An enzyme that acts on RNA presents a binder with an awkward surface, where basic and polar side chains lie among aromatic and aliphatic ones. A binder has to cover the nonpolar patches while finding partners for the polar groups that it removes from water. The target here was a bacterial RNA 2',3'-cyclic phosphodiesterase, and the binder was a nanobody of 124 residues.

Target sequence: MIRAFVGIRIDPEVTRRIREAQARLEKPLKRIRWVKDESLHLTLKFLGEIPEERVAAAGDALERATRGRESFVFGCRGLGVFPDIRRPRVLWVGLEGKWLVPLAAAVDERLEAVGFARERREFKPHLTLGRWREFDGRTDLLRQQLEGWKDHDFGVSPVNEVIFFQSVLKPDGAIYTPLRIFPLGGNAG

Starting nanobody: EVQLVESGGGVVQPGGSLRLSCAASGFTDGIIQMYWYRQAAGIERELIASISRDGTANYVDSVKGRFTISRDNSENTMYLQMNSLRAEDTGLYYCAAEEGYVGGVGLSASFVYWGQGTLVTVSS

Backbone model:
Amino acid sequence: MIRAFVGIRIDPEVTRRIREAQARLEKPLKRIRWVKDESLHLTLKFLGEIPEERVAAAGDALERATRGRESFVFGCRGLGVFPDIRRPRVLWVGLEGKWLVPLAAAVDERLEAVGFARERREFKPHLTLGRWREFDGRTDLLRQQLEGWKDHDFGVSPVNEVIFFQSVLKPDGAIYTPLRIFPLGGNAG
Amino acid sequence: EVQLVESGGGVVQPGGSLRLSCAASGFTDGIIQMYWYRQAAGIERELIASISRDGTANYVDSVKGRFTISRDNSENTMYLQMNSLRAEDTGLYYCAAEEGYVGGVGLSASFVYWGQGTLVTVSS
Repeated sequence: MIRAFVGIRIDPEVTRRIREAQARLEKPLKRIRWVKDESLHLTLKFLGEIPEERVAAAGDALERATRGRESFVFGCRGLGVFPDIRRPRVLWVGLEGKWLVPLAAAVDERLEAVGFARERREFKPHLTLGRWREFDGRTDLLRQQLEGWKDHDFGVSPVNEVIFFQSVLKPDGAIYTPLRIFPLGGNAG
Repeated sequence: EVQLVESGGGVVQPGGSLRLSCAASGFTDGIIQMYWYRQAAGIERELIASISRDGTANYVDSVKGRFTISRDNSENTMYLQMNSLRAEDTGLYYCAAEEGYVGGVGLSASFVYWGQGTLVTVSS
């Protein structure tokens, strides 16, 4: 059994700007567990625990989902929350670009063809900065912060490859190991 | 406040049985995976069983056929039924729960919460 997901790496400059924003938000926004992983990624599909014998079939499906796809970029701008401002759970950076959703859909479709269940929820591209442990009810302060950050530019992140990751949970975080990498941008072998 | 509380540990003879419980509170609809980990003296914490929201269970080979993980979503409680216990099953048993956002835009920061552990001793 391995814990697996499909993802893309985030540009180091975007990561740096996100960490700067987290540091600036730590004082006004209380009771948040901040994302502190050294390498940020965007998850396209979470597979959970899968038998090792299914790894090869998943890899072949991902190769088909990425074959012939061009590399692209997406923008990272502004802050938001899920599910709503009165009862927030997730603080996130907004993502801008038209190709993330089609890529995630292609991955999901090809993985279904080899026996992985479809993702039932809508793919909502965002980068999580932190999660509330328990919101303190200061909605006006949160609104003020979100308004102040709504147009903040975190940079642009290229998508040159899709990565099939294994993750191992440890008490103080997770360790991510690429199982297979799928370059975008044509038929280069 | 997110909390995981394990219970059910104790001392048992080889071949005996124990049932561990993990009560989870303070979670929203975001729990996607729950786990049992075991830590023997001088060894890193190891995954032994996992269960998804839909009840799909997975086991490492060393416990397969002897341990059964289950989940009661109405009570946010996970169980580990341990049968045919052996001396090598001795250790601290930790519950873990993963809170993620379905749709794949949960980052590497899937938020994993850990319990404090419950001690299982299989006396030879």

All structures and outcomes were computational predictions, and none was tested experimentally. Residues are numbered sequentially along each chain, without an antibody numbering scheme. The starting design met the target through its three variable loops, CDR1 to CDR3, and through part of its framework.

## Variant 1: T28→W

The CDR1 swap T28→W left the ranking essentially unchanged and was not kept. Threonine had rested against target R89, whereas tryptophan found no lasting partner. The neighbouring binder residue F27 took up contact with R89, which may have compensated. Further away, binder S108 lost its backbone hydrogen bond to target H41, and binder L107 came to lie against that histidine.

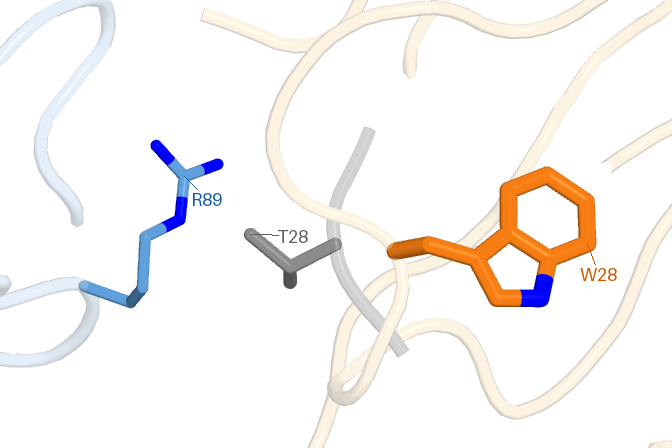
T28→W is shown with target R89, with the old side chain in gray, the new one in orange and the target in blue. Throughout, dashed lines are the polar contacts of just the one model drawn; a bond that most other predictions lack is treated as absent in the text.

## Variant 2: F111→Y

With F111→Y in CDR3, the nanobody ranked level with the start, so phenylalanine stayed. Its ring had lain against target R33, T128, G130 and R131. Tyrosine kept the packing against R131 and hydrogen-bonded to R33, but binder V112 lost its backbone bond to R33. The added hydroxyl appeared to exchange one set of interactions for another of similar value.

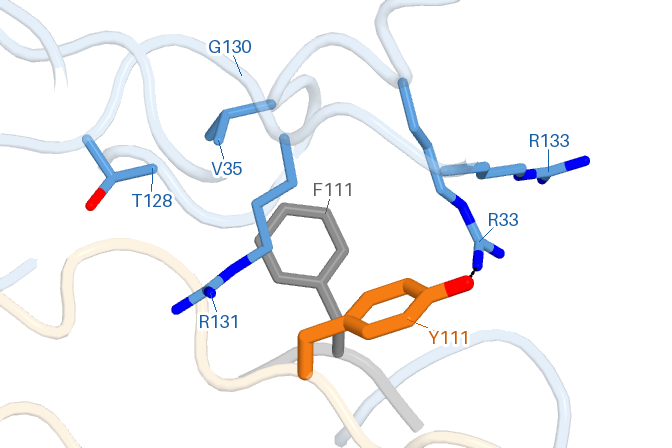
F111→Y is shown with target R33, V35, T128, G130, R131 and R133.

## Variant 3: V102→P

V102→P, also in CDR3, was expected to leave affinity much as it was and was set aside. Valine had no persistent target contact, and proline only grazed target R121. Binder Y101 and Y113 gained contacts with target V90 and R133, respectively, perhaps balancing the backbone hydrogen bonds lost by binder S108 and V112.

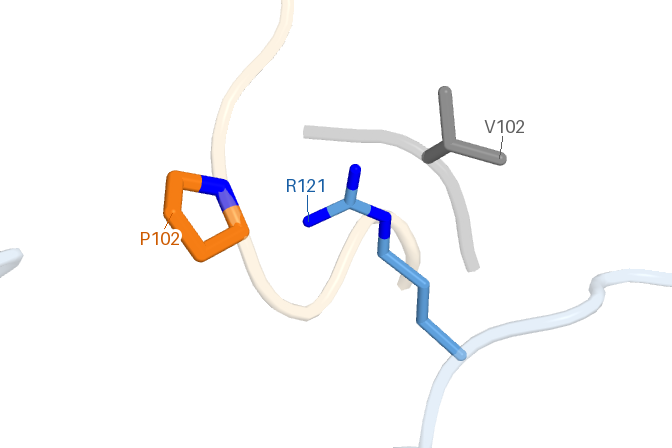
V102→P is shown near target R121, with the old binder laid onto the new pose.

## Variant 4: S50→N, N58→D and Y101→I

Combining S50→N and N58→D in CDR2 with Y101→I in CDR3 made no appreciable difference to the ranking. Asparagine 50 sat more closely against target E49 than serine had, and aspartate 58 preserved the contact with target M1. Isoleucine 101 leaned on target H126, whereas tyrosine had only brushed target R131. Contacts lost by binder L107 and S108 may have offset this packing. The start remained the best design so far.

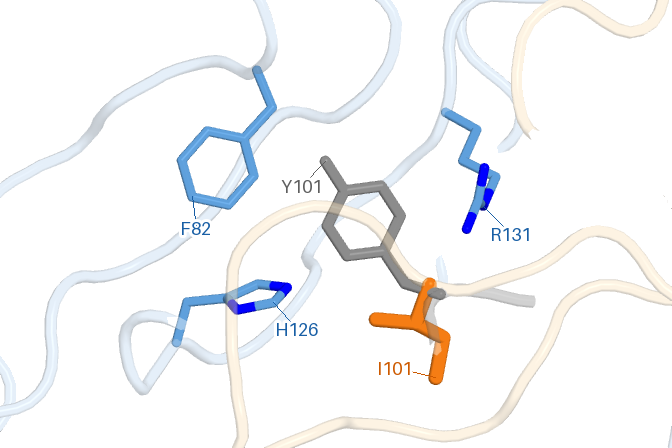
Y101→I is shown with target F82, H126 and R131.

## Variant 5: G106→S

The CDR3 swap G106→S ranked higher than the start and gave the best design so far. Glycine had scarcely reached target T43, while serine hydrogen-bonded to the backbone of target H41. Its neighbours rearranged: binder L107 left target T128 for T43 and F46, binder S108 traded its bond to H41 for packing against target V35, and binder V105 left target F123. A small hydroxyl anchor plausibly helped to seat this stretch of the loop.

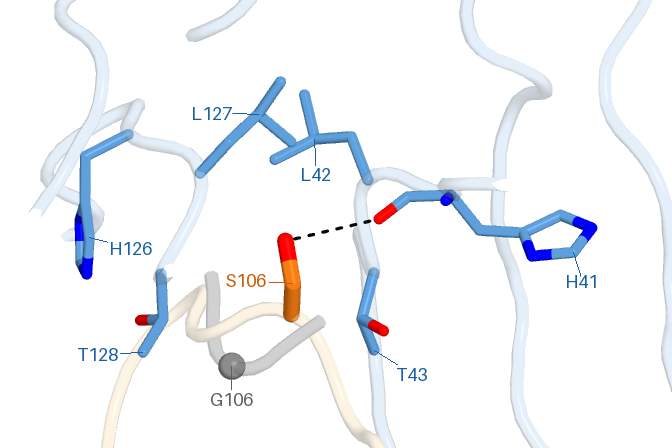
G106→S is shown with target H41, L42, T43, H126, L127 and T128.

## Variant 6: Y101→E

Added to the S106 design, Y101→E was expected to enhance affinity and was carried forward. Tyrosine had skimmed target R121, K124, H126 and R131, and glutamate made only a glancing contact with R121, so direct contacts did not explain the gain. A negative charge may have suited these largely basic surroundings. Elsewhere, target R133 gained a salt bridge from binder E99 and a hydrogen bond from binder Y113.

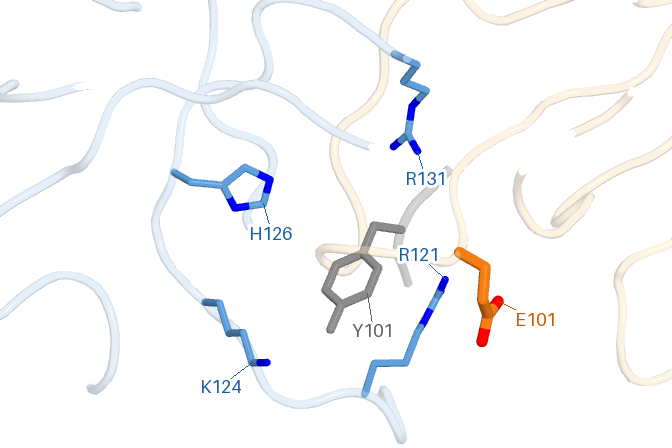
Y101→E is shown with target R121, K124, H126 and R131.

## Variant 7: N58→R, G103→P and V105→F

Together, N58→R in CDR2 and G103→P and V105→F in CDR3 ranked lower than the best design so far and were dropped. Arginine 58 kept asparagine's contact with target M1 but not that with E49, and proline 103 had no stable partner. Position 105 left target T43 for F82 and P83, and its backbone bonded to target R121. The pose shifted, and although binder E99 gained salt bridges, CDR1 lost hydrogen bonds from T28 to target R89 and W132 and the packing of Q33 against target F46. No single swap could be blamed from this comparison.

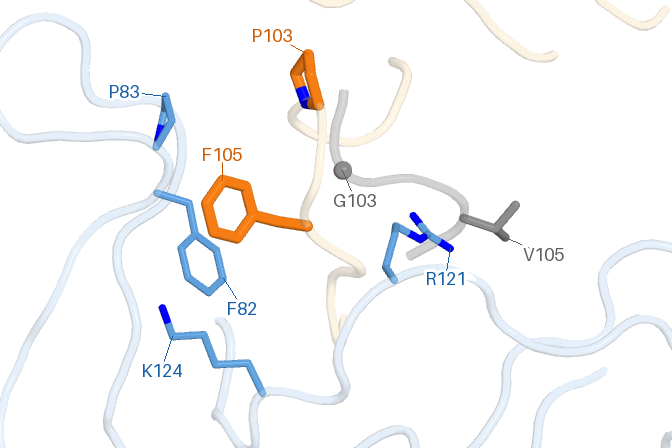
V105→F and G103→P are shown with target F82, P83, R121 and K124, with the old binder laid onto the new pose.

## Variant 8: S106→T

S106→T was expected to reduce affinity, and serine was retained. In the best design so far, that serine hydrogen-bonded to target T128. Threonine made only marginal contact with target H41, H126, L127 and T128, and binder T28 lost its backbone bond to target R89. Since both side chains carry a hydroxyl, the extra methyl group probably kept it from reaching a useful position.

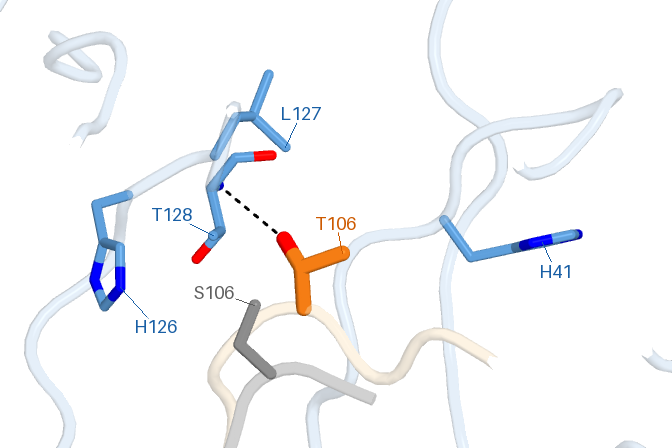
S106→T is shown with target H41, H126, L127 and T128.

## Variant 9: V105→F

On its own, V105→F ranked lower and was not adopted. Valine had sat against target T43, while the larger ring reached target L44, E119, R121 and F123. The CDR1 contacts of T28 and Q33 that were lost in variant 7 disappeared again, suggesting that in this background the ring was accommodated at the expense of another loop.

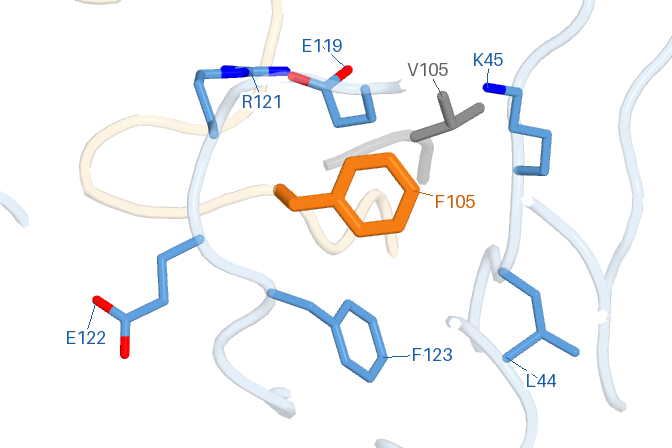
V105→F is shown with target L44, K45, E119, R121, E122 and F123, with the old binder laid onto the new pose.

## Variant 10: S52→F

The CDR2 swap S52→F ranked far lower and was discarded. Serine had made no consistent contact, and phenylalanine packed against target F46. However, binder Q33 and S50 both lost hydrogen bonds to target E49, and framework W114 parted from target L169. The bulky ring seemed to disturb a polar network worth more than the new aromatic contact.

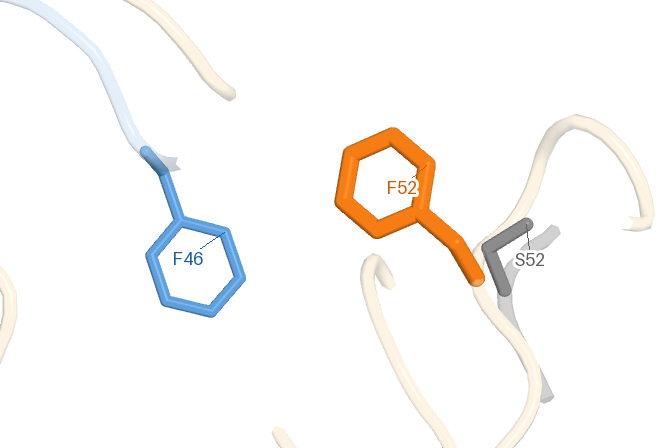
S52→F is shown with target F46.

## Variant 11: G103→P

G103→P alone was expected to reduce affinity sharply, so glycine stayed. Glycine had lightly touched target F82, K124 and H126. Proline pressed against target E119, R121, E122 and F123 and formed a backbone hydrogen bond with K124, yet the same CDR1 contacts of T28 and Q33 were lost. Proline restricts the backbone, and CDR3 may have needed the freedom of glycine to fit alongside CDR1.

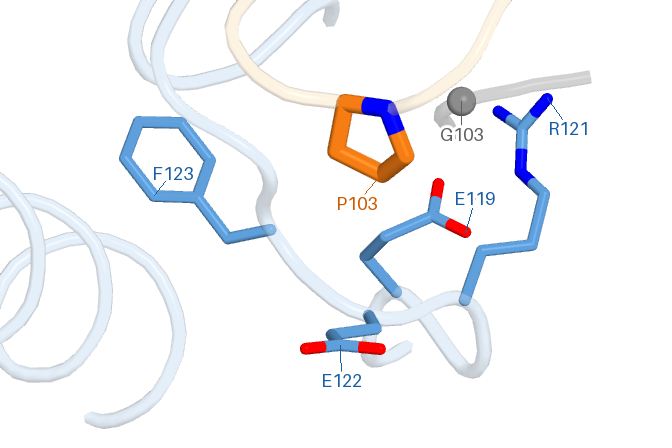
G103→P is shown with target E119, R121, E122 and F123, with the old binder laid onto the new pose.

## Variant 12: V102→F

V102→F ranked below the best design so far and was rejected. Valine by now lay against target F82, and phenylalanine extended that contact to P83. Binder E99 gained salt bridges to target R89 and R131, but binder T28 lost its hydrogen bonds and binder Q33 lost its bond to target E49. Additional CDR3 contacts again appeared not to repay a loosened CDR1.

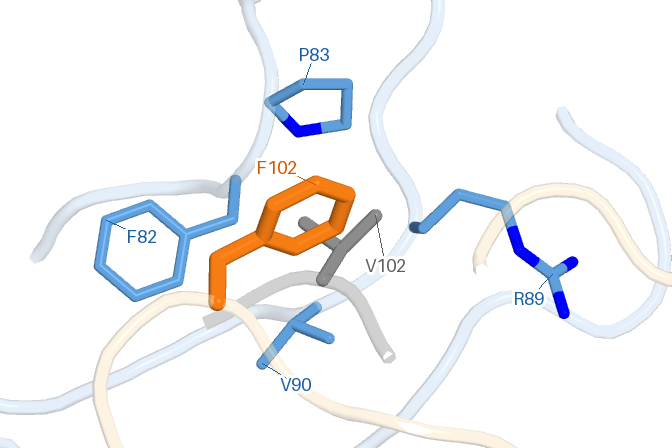
V102→F is shown with target F82, P83, R89 and V90.

## Variant 13: S108→E

For S108→E in CDR3, a large reduction in affinity was predicted, and the swap was not kept. Serine had nestled against target V35 and hydrogen-bonded to target D37. Glutamate bonded to target Y176 instead, while binder T28 and Q33 again lost contacts. A longer, negatively charged side chain was probably ill suited to a site beside an aspartate.

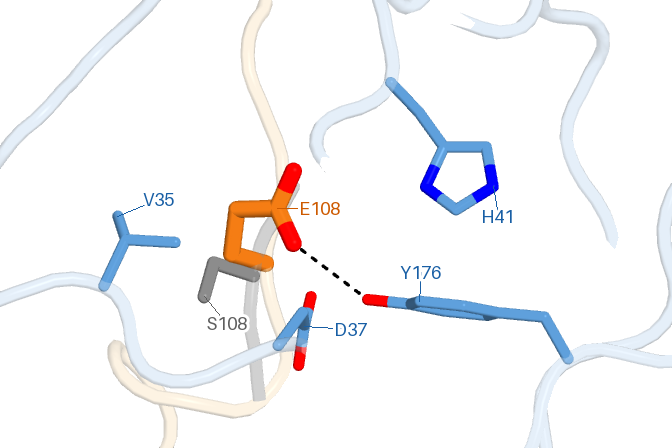
S108→E is shown with target V35, D37, H41 and Y176.

## Variant 14: N58→R, E98→H and V105→F

The combination of N58→R, E98→H and V105→F ranked higher and became the best design so far. Arginine 58 kept the contacts with target M1 and E49 and added a hydrogen bond to the E49 backbone, despite the nearby positive charge of target R54. In CDR3, histidine 98 replaced a salt bridge to target R3 with a hydrogen bond. Position 105 moved from target T43 to a nonpolar patch formed by L42, F123 and P125. Binder I32 gained packing against target F46, and binder T28 kept its bond to target R89, though not to W132.

V105→F had ranked lower both alone and alongside N58→R and G103→P, so its effect seemed to depend on context. Histidine 98 may have allowed the loop to settle differently, but no variant isolated it.

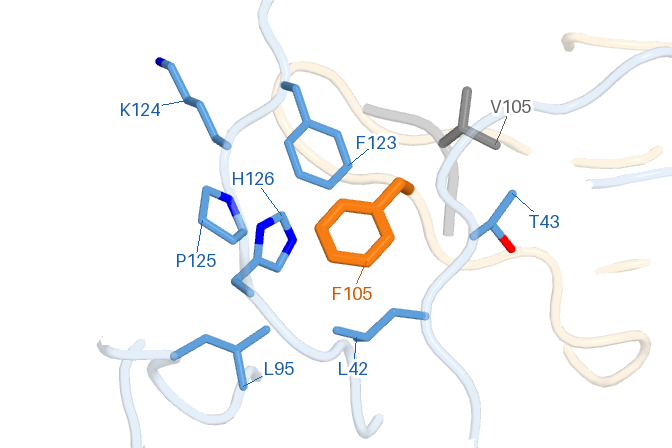
V105→F is shown with target L42, T43, L95, F123, K124, P125 and H126.

## Variant 15: Y35→K, H98→W and E101→L

Y35→K in CDR1, with H98→W and E101→L in CDR3, ranked far lower, and none was retained. The variant could not be placed reliably on the target, so only the earlier contacts could be interpreted. Binder Y35 had hydrogen-bonded to target R3 and E49 and lain against L169, and binder H98 had also bonded to R3. Binder E101 had by then acquired hydrogen bonds to target H126 and T128 and a salt bridge to R131. Lysine might have been repelled by R3, tryptophan might have crowded it, and leucine could not replace a carboxylate, but these effects were not separable.

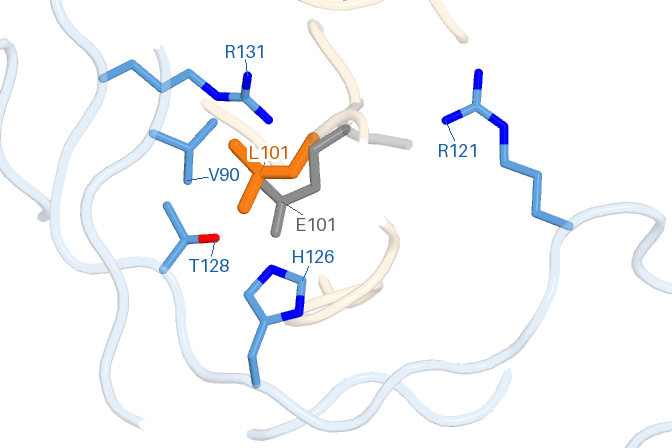
E101→L is shown with target V90, R121, H126, T128 and R131, with the variant laid onto the earlier design's pose.

## The resulting design and the preferences of the site

The best design overall was variant 14, which carried N58→R, E98→H, Y101→E, V105→F and G106→S. It ranked far higher than the start, and its interface was predicted with confidence.

Final nanobody: EVQLVESGGGVVQPGGSLRLSCAASGFTDGIIQMYWYRQAAGIERELIASISRDGTARYVDSVKGRFTISRDNSENTMYLQMNSLRAEDTGLYYCAAHEGEVGGFSLSASFVYWGQGTLVTVSS

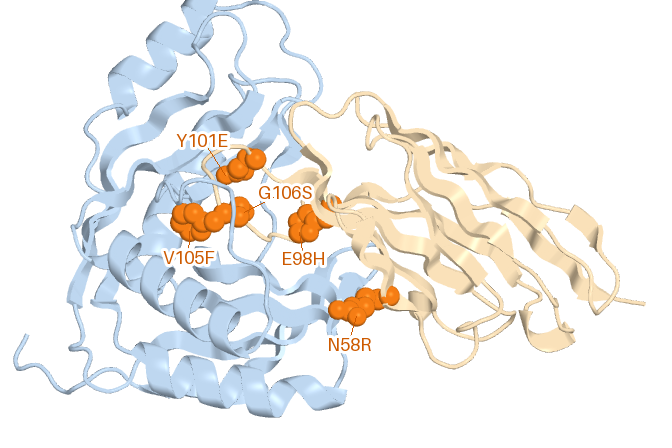
The whole final complex is shown with the target in pale blue, the binder in pale orange and the side chains that differ from the start as orange spheres.

The predictions favored a CDR3 that combined acidic, small polar and nonpolar side chains. Glutamate was preferred to tyrosine at 101, where it eventually joined binder D29 and E99 around target R131. Serine outranked both glycine and threonine at 106, although it had no steady contact in the final model, and serine at 108 suited target D37. Binder L107 covered target F5, T43 and F46, while either phenylalanine or tyrosine served at 111. Phenylalanine at 105 was favored only together with R58 and H98.

Outside CDR3, the favored interface placed the hydrogen-bonding side chains of binder Q33, Y35, S50 and R58 around target E49, binder I32 and Q33 against target F46, and framework E44, R45 and W114 against target K170 and P171. In the backgrounds tried, the predictions disfavored phenylalanine at 52 or 102, proline at 103, glutamate at 108, and the joint replacement of the polar partners at 35, 98 and 101. Extra local packing generally ranked lower when it came with the loss of the contacts that binder Q33 made with target F46 or E49.